Designing a minibinder against an ASCH domain-containing protein

A surface that mixes charged and greasy groups poses an awkward chemical problem: a binder must cover the nonpolar parts without leaving nearby charges and backbone groups short of partners. The site on this target, an ASCH domain-containing protein from Planctomycetota, is such a surface, with many lysines and arginines, several acids, and clusters of aliphatic and aromatic side chains. The binder is a 90-residue miniprotein. All structures here are computed models, and computation alone decides whether a mutation strengthens, weakens or maintains predicted binding.

Target sequence: MLLFKKKFLPAICSGEKTQTVRLWPYRRMRPGQRSYIPGAGYIEVTAVDEVTLDGLTDQDARLDGFPTAVALRAEIDTIYENDRKAQHRVYRVRFQLLDAAGQEACRVEKERRKRAGKDAPPKPPNHSNRRVGRTK

Starting binder sequence: QEFDFDINEDDFDIDDLLQIVKKYYPEDYETVKSIINKYKLDSIMDVAEFLEKNINDESFKRFSSIIYYILYRALGREYYSYSYYSLLQI

Predicted starting complex, target first:
Amino acid sequence: MLLFKKKFLPAICSGEKTQTVRLWPYRRMRPGQRSYIPGAGYIEVTAVDEVTLDGLTDQDARLDGFPTAVALRAEIDTIYENDRKAQHRVYRVRFQLLDAAGQEACRVEKERRKRAGKDAPPKPPNHSNRRVGRTK
Amino acid sequence: QEFDFDINEDDFDIDDLLQIVKKYYPEDYETVKSIINKYKLDSIMDVAEFLEKNINDESFKRFSSIIYYILYRALGREYYSYSYYSLLQI
């Protein structure tokens, strides 16, 4: 799942915004993966590249829905301050919205998983190191 | 007590959120459901905005604590502090 501020949803829905920059401790998405954007729909992840913030270009910024790399970095500095202090890696994620048939197929598959998962027992307290988002 | 939720990060909606609250926070379920209905939080995006706007409101402290923890797990981020996050990104 990728959450966006509402102001970016029109550009995502139109296909003008096909990129986001995420600061994660490790790679969380891979090319070919299906995901979801609340308010826009289901996507395919088309590329995931580890980059530097200083290496982002004006072309990267335009695909991200910003006029310049300076404007993009300013917003990243604001919203990811703590992730930067934690020295999280910088991932450039590229994506495309699925077409109408792809959207329907994903909605049908989600409904199937919901029915299958409703009777699943709660997981026990975590004693494993395999969980997403854990830090030391 | 911390719970290790197996959240499907590919898609996650209000029904999924409420199912997790019902399973792991049963005593809080009716209160959480009431807040979601009262403030017409119809999407995860609406919930994220509500949490960010009300982060310092003591009347939502328990709601915020539960829902921030769940949403951070769904986003694959560690929960460090209330000041650590913007849930809505760019």

Each trial makes one mutation in the binder and is compared with the baseline, the best design up to that point. A mutation is carried forward only if it scores above the baseline, which at first is the starting design.

Trial 1, Ile90Met, scores level with the baseline. Ile90, the binder's last residue, sits in a pocket formed by the target's Phe8, Phe66, Glu75, Ile76 and Ile79. Methionine keeps these neighbours and also reaches target Leu72 and Tyr80, while its backbone hydrogen bond moves from target Lys17 to Thr20 as the binder resettles. One aliphatic side chain seems to serve about as well as the other, and isoleucine stays.

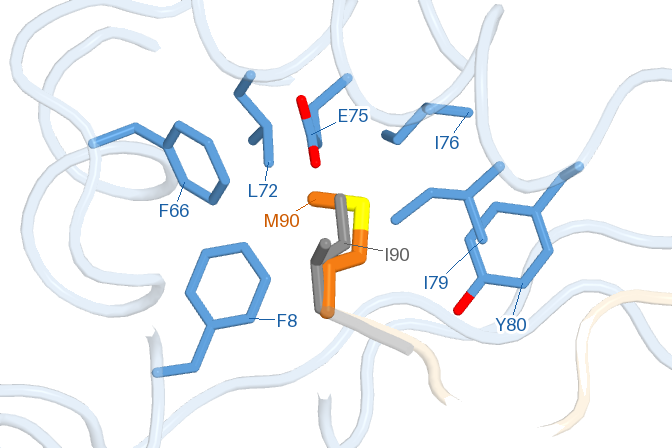
Ile90Met among target Phe8, Phe66, Leu72, Ile76, Ile79 and Tyr80, with the old side chain gray, the new one orange and target residues blue. Here and below, any dashes link polar atoms that lie close in one sampled model; a bond that most other predictions lack is treated as absent in the text.

In trial 2, Met45Asn neither gains nor loses ground. Met45, in the binder's third helix, lies against target Lys6 and Leu9. Asparagine gives up those contacts, but hydrogen-bonds to the backbone of target Phe4 and touches Pro38, with the binder sitting somewhat differently. The new polar contact may offset the lost nonpolar ones. Methionine is retained.

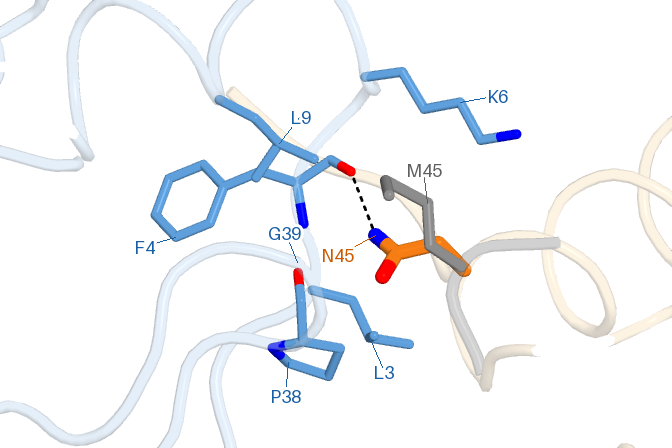
Met45Asn near target Phe4, Lys6, Leu9 and Pro38.

Trial 3 tries Glu2Tyr, and the score holds steady. Neither side chain makes a lasting contact with the target from this loop position, so exchanging a charge for a ring presumably has little to act on.

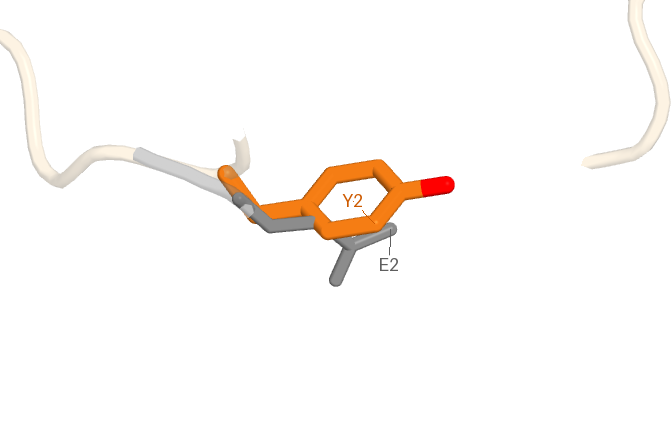
Glu2Tyr, with no target residue near enough to draw.

Thr31Glu, in trial 4, also ties with the baseline. This position in the binder's second helix stays clear of the target before and after. Although the target is rich in positive charge, an extra acid here finds no partner.

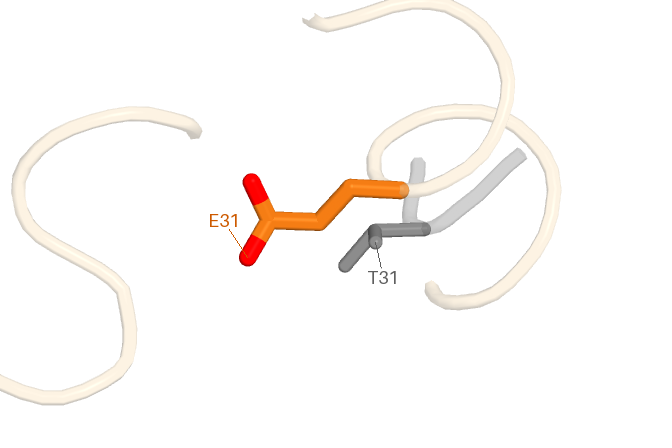
Thr31Glu, with no target residue close enough to appear.

Trial 5 is Ser86Lys, which scores on a par with the baseline. The serine, in the binder's C-terminal loop, only grazes target Lys5 and Ile79. The binder moves, but lysine merely brushes target Thr78 and Ile79 and forms no salt bridge. The starting design remains the baseline.

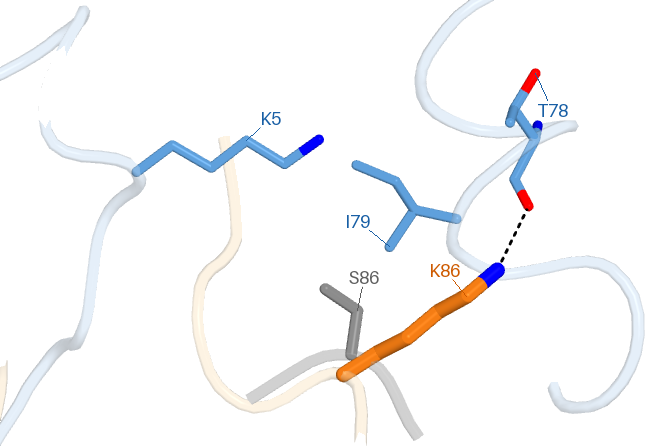
Ser86Lys beside target Lys5, Thr78 and Ile79.

With Phe12Glu, trial 6 scores far below the baseline. Phe12, in the binder's acidic N-terminal loop, rests against target Met1, whereas glutamate holds on to nothing. The binder is displaced, and the neighbouring residues suffer too: binder Asp10 loses its backbone hydrogen bond with target Tyr36, and binder Asp11 comes away from target Tyr42 and Lys110. The ring probably provides a nonpolar anchor that positions the loop, so phenylalanine stays.

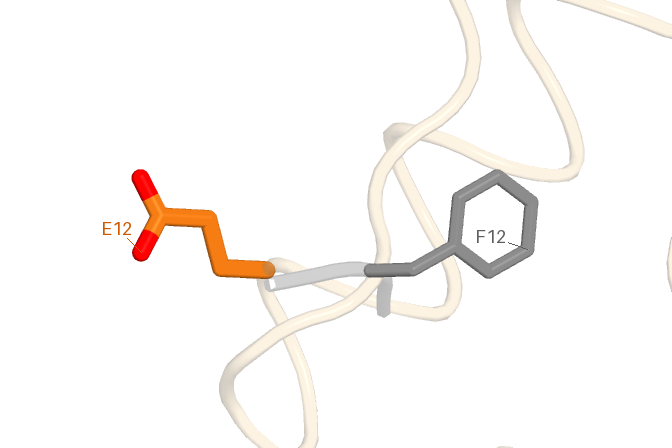
Phe12Glu, with the old binder overlaid on the new pose and no target residue near enough to draw.

Trial 7 makes Ile90Tyr, and the score falls well below the baseline. Tyrosine keeps isoleucine's pocket contacts, adds target Val21, Leu72 and Tyr80, and gains hydrogen bonds to target Thr20 and the backbone of Val21. The contacts alone would suggest an improvement. However, the binder also shifts, and a plausible reading is that the pocket accommodates flexible methionine more easily than a broad, rigid ring. The mutation is dropped.

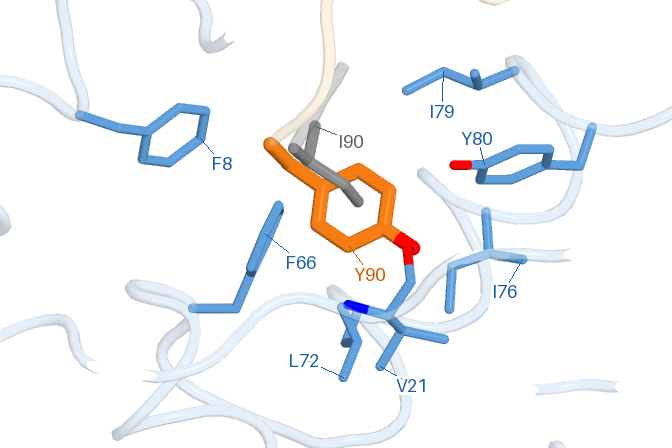
Ile90Tyr among target Phe8, Val21, Phe66, Leu72, Ile76, Ile79 and Tyr80.

In trial 8, Ala74Phe scores above the baseline. Ala74, in the binder's fourth helix, makes only glancing contact with target Met1. With phenylalanine the binder repositions, and the backbone at position 74 hydrogen-bonds to target Arg28. Binder Leu75 gains a backbone hydrogen bond to target Trp24, binder Arg77 bonds to the backbone of target Ile79, and binder Met45 reaches target Pro38. Salt bridges from binder Asp16 to target Lys110 and from binder Asp46 to target Lys6 are lost.

The ring itself has no steady packing partner on the target, so its benefit is probably indirect, perhaps through the way it seats the end of the helix. Ala74Phe becomes part of the baseline.

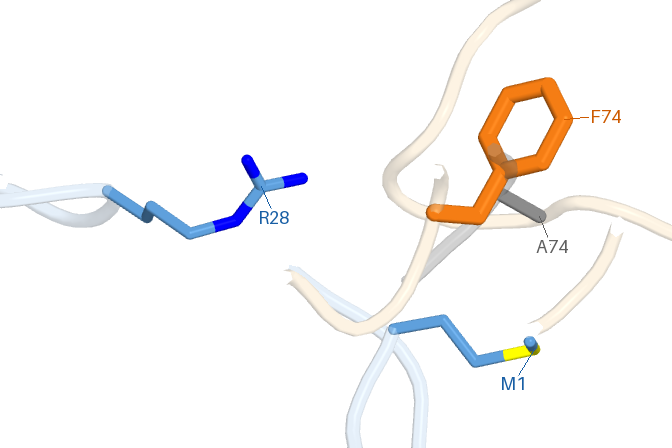
Ala74Phe near target Met1 and Arg28.

Trial 9, Met45Gln, scores below this new baseline. Like asparagine earlier, glutamine hydrogen-bonds to the backbone of target Phe4 and touches Pro38 while abandoning Lys6 and Leu9. This time, though, methionine already reaches Pro38, so the exchange may offer less. The binder also shifts and loses the salt bridges from its Glu9 to target Arg28 and its Glu49 to target Lys6, although binder Asp16 regains target Lys110. Because the two amides are tested on different baselines, their length cannot be singled out as the cause. Methionine stays.

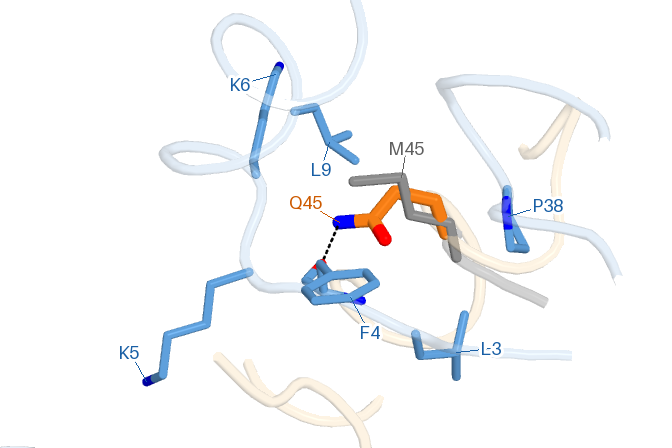
Met45Gln near target Phe4, Lys6, Leu9 and Pro38.

Gly76Pro, in trial 10, lands far below the baseline. Gly76 lies just past the binder's fourth helix, lightly touching target Leu23, Trp24, Pro25, Arg28, Asp83 and His88. Proline presses against Arg28, the binder moves, and both its Glu9 and its Phe74 lose their bonds to that arginine. Glycine can adopt backbone angles that proline cannot and takes up less room, either of which could matter in this close-fitting turn. Glycine is kept.

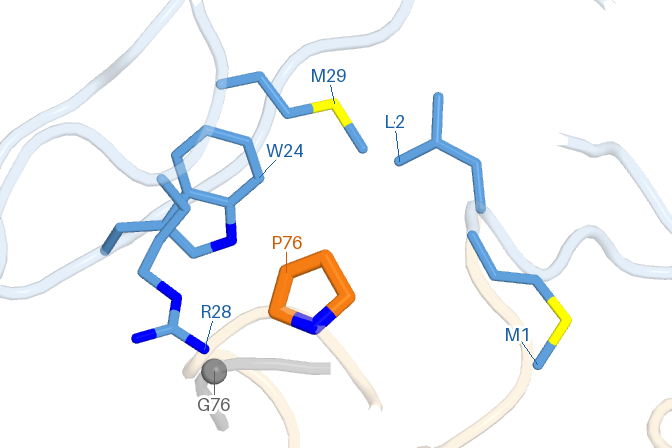
Gly76Pro near target Met1, Trp24 and Arg28.

Trial 11 introduces Gln89Tyr and scores below the baseline. Gln89, near the binder's tip, pairs its backbone with that of target Leu3 and Lys5 and hydrogen-bonds to target Arg22 and Tyr80. Tyrosine preserves the backbone pairing and lies against Arg22, Ile79 and Tyr80, but makes neither of the other hydrogen bonds. As the binder shifts, its Leu75 and Arg77 also lose hydrogen bonds to target Trp24 and Ile79. The amide appears to suit these polar partners better than the ring does, and it stays.

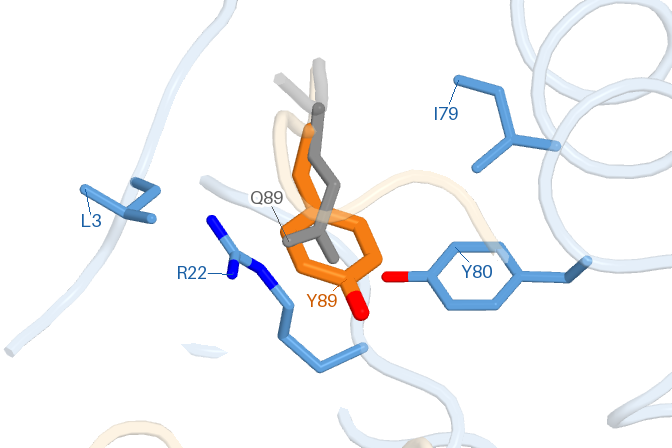
Gln89Tyr among target Leu3, Arg22, Ile79 and Tyr80.

For Asp10Val, trial 12, the score comes in below the baseline. Binder Asp10 lies along a target strand, hydrogen-bonding to Gln33, touching Ser35 and pairing backbones with Tyr36. Valine retains the pairing and contacts target Arg34, Ser35 and Tyr42, but its side chain cannot hydrogen-bond. In the altered pose, binder Glu9 also loses its links to target Met1 and Arg28. The aspartate likely helps align the loop, and it is retained.

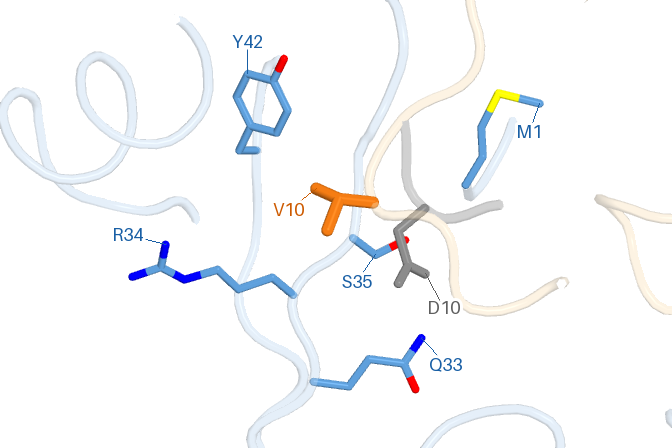
Asp10Val beside target Gln33, Arg34, Ser35 and Tyr42.

Trial 13, Ile90Trp, scores far below the baseline. Like tyrosine, tryptophan adds contacts with target Val21, Leu72 and Tyr80 and hydrogen-bonds to the backbone of Val21. The backbone bond that isoleucine now makes to target Thr20 disappears, and as the binder moves, its Glu9 and Arg77 lose bonds as well. Both aromatic residues touch more of the pocket yet fare much worse, which suggests that fitting them in disturbs the wider interface. Isoleucine remains.

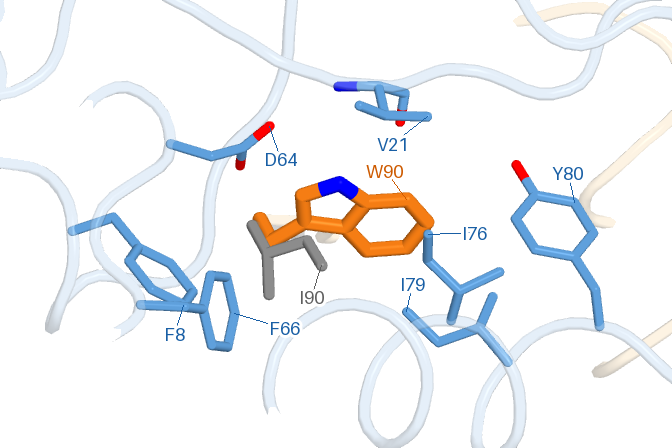
Ile90Trp among target Phe8, Val21, Phe66, Ile76, Ile79 and Tyr80.

Trial 14 brings Tyr85Lys, which scores above the baseline. Tyr85, in the binder's C-terminal loop, leans on target Asn82. Lysine keeps that contact, extends along target Glu81 and forms a salt bridge with it, all without repositioning the binder. Binder Ser83 and Asp10 also gain backbone hydrogen bonds, to target Asn82 and Met1 respectively. This stretch of the target is acidic, so the added charge pair is a likely source of the gain. The baseline now carries Ala74Phe and Tyr85Lys.

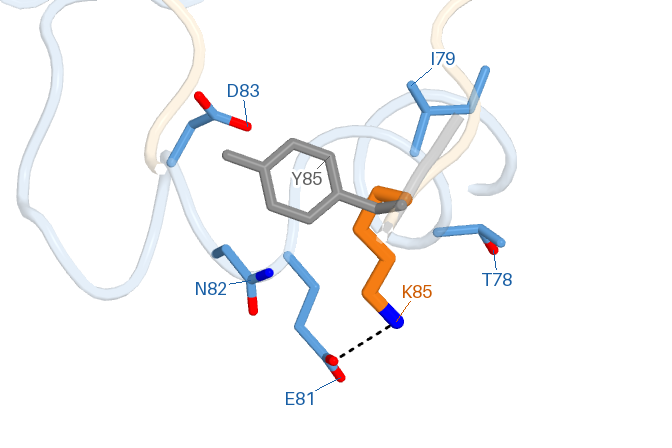
Tyr85Lys near target Glu81, Asn82 and Asp83.

In trial 15, Ser81Lys leaves the score essentially unchanged and is not adopted. The position lies in the same binder loop as Lys85, but neither serine nor lysine engages the target from here. A positive charge seems to help only where it can reach a partner.

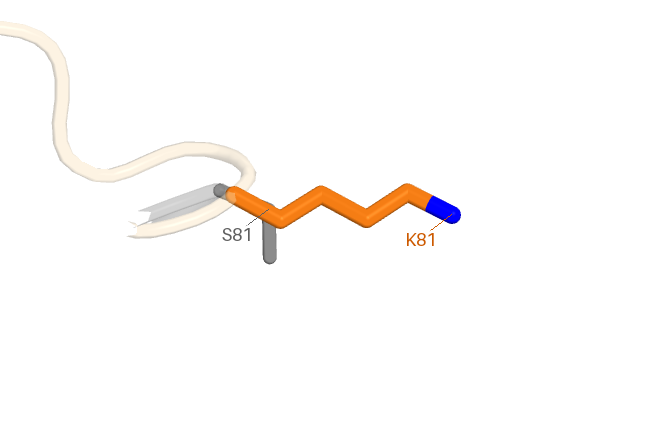
Ser81Lys, with no target residue within drawing range.

Tyr82Asn, in trial 16, matches the baseline. Neither residue has a persistent contact with the target, so removing the ring takes nothing evident from the interface. With no gain, tyrosine stays.

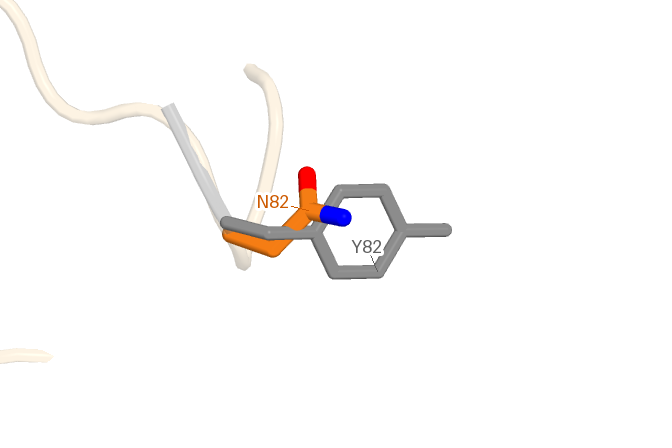
Tyr82Asn, with no target residue close enough to show.

Trial 17 tests Leu75Val, which scores below the baseline. Leu75, at the end of the binder's fourth helix, nestles against target Leu3 and makes a backbone hydrogen bond to target Trp24. Valine still touches Leu3 but loses that bond. The backbone bond to target Arg28 passes from binder Phe74 to binder Arg73, and binder Glu78 loses contacts with target Asn82 and Asp83. Valine is shorter, branches next to the backbone and suits helices less well, so it may distort this segment. Leucine is kept.

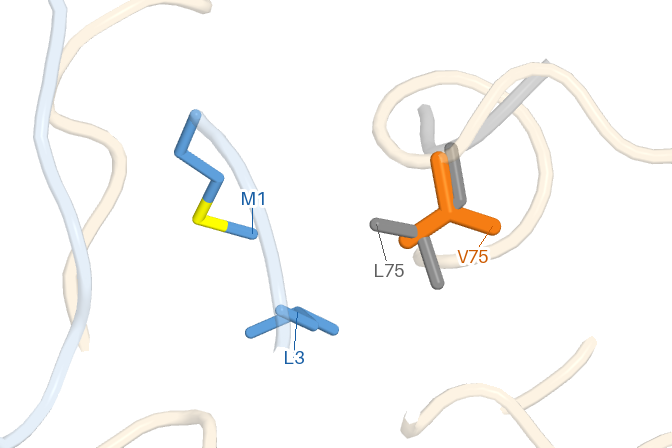
Leu75Val beside target Met1 and Leu3.

Trial 18, Glu78Asp, scores much as the baseline does. Binder Glu78 touches target Asn82, Asp83 and Ala86, with a backbone hydrogen bond to Asp83 and another hydrogen bond to target His88. The shorter aspartate lets go of Asn82 and His88 but keeps the rest, while binder Ser81 picks up a hydrogen bond to Asn82. The lost contacts are apparently minor or compensated, and the baseline is unchanged.

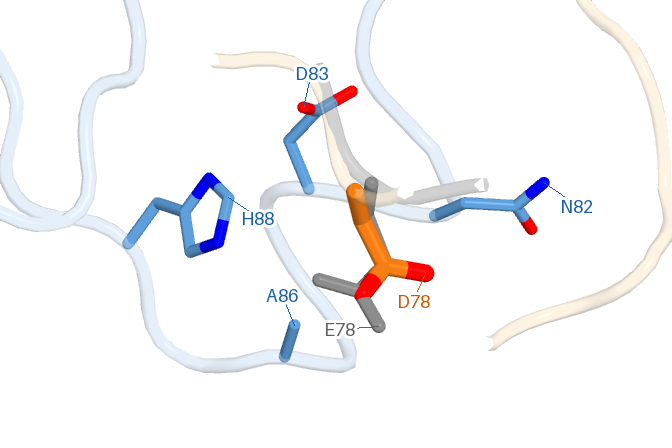
Glu78Asp near target Asn82, Asp83, Ala86 and His88.

In trial 19, Arg77Asn drops far below the baseline. From the loop after the fourth helix, binder Arg77 lies against target Tyr80, hydrogen-bonds to the backbone of target Ile79 and forms a salt bridge with target Asp83. Short, neutral asparagine does none of this and only skims target Leu23, Trp24 and Arg28. The binder shifts, and its Phe74 and Leu75 lose their backbone bonds to target Arg28 and Trp24. Arginine's reach and charge probably secure this whole segment, so it stays.

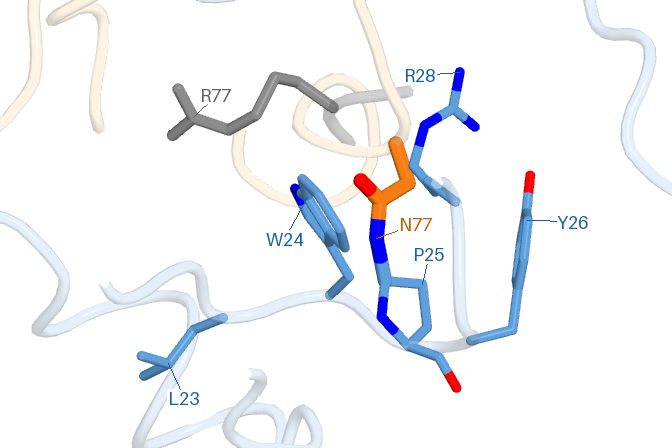
Arg77Asn near target Leu23, Trp24, Pro25 and Arg28, with the old binder overlaid on the new pose.

The best design overall is the starting binder with Ala74Phe and Tyr85Lys. It scores far above the start, and its interface is predicted with confidence, although whether it really binds is unknown.

Final binder sequence: QEFDFDINEDDFDIDDLLQIVKKYYPEDYETVKSIINKYKLDSIMDVAEFLEKNINDESFKRFSSIIYYILYRFLGREYYSYSYKSLLQI

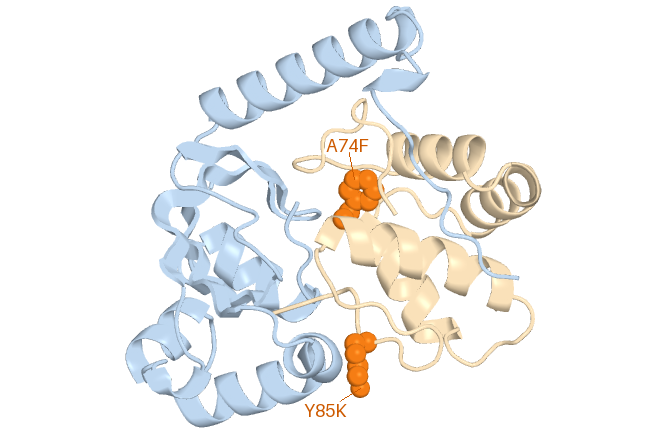
The final complex, with the target pale blue, the binder pale orange and the side chains changed by Ala74Phe and Tyr85Lys as orange spheres.

For this target, the predictions favor charges placed where they meet a partner. Binder Arg77 and Lys85 pair with the target's Asp83 and Glu81, while binder Glu9, Asp13 and Asp15 meet the target's Arg28, Lys110 and Lys114 in the model, though those acids were not varied. Polar side chains are favored at binder Asp10, facing target Gln33, and at binder Gln89, facing target Arg22 and Tyr80.

The favored nonpolar contacts are binder Phe12 on target Met1, binder Met45 on target Lys6, Leu9 and Pro38, and isoleucine or methionine at binder position 90, in the pocket around target Phe8 and Phe66. The binder's Phe74, Leu75 and Gly76 appear to work together, presenting backbone groups to target Arg28 and Trp24. The substitutions tried at binder positions 2, 31, 78, 81, 82 and 86 make little difference.

The predictions argue against aromatic rings at binder positions 89 and 90, an acid at 12, valine at 10 or 75, glutamine at 45, proline at 76 and a short neutral residue at 77. Above all, they favor side chains that fit their own surroundings while preserving the hydrogen bonds and salt bridges around them.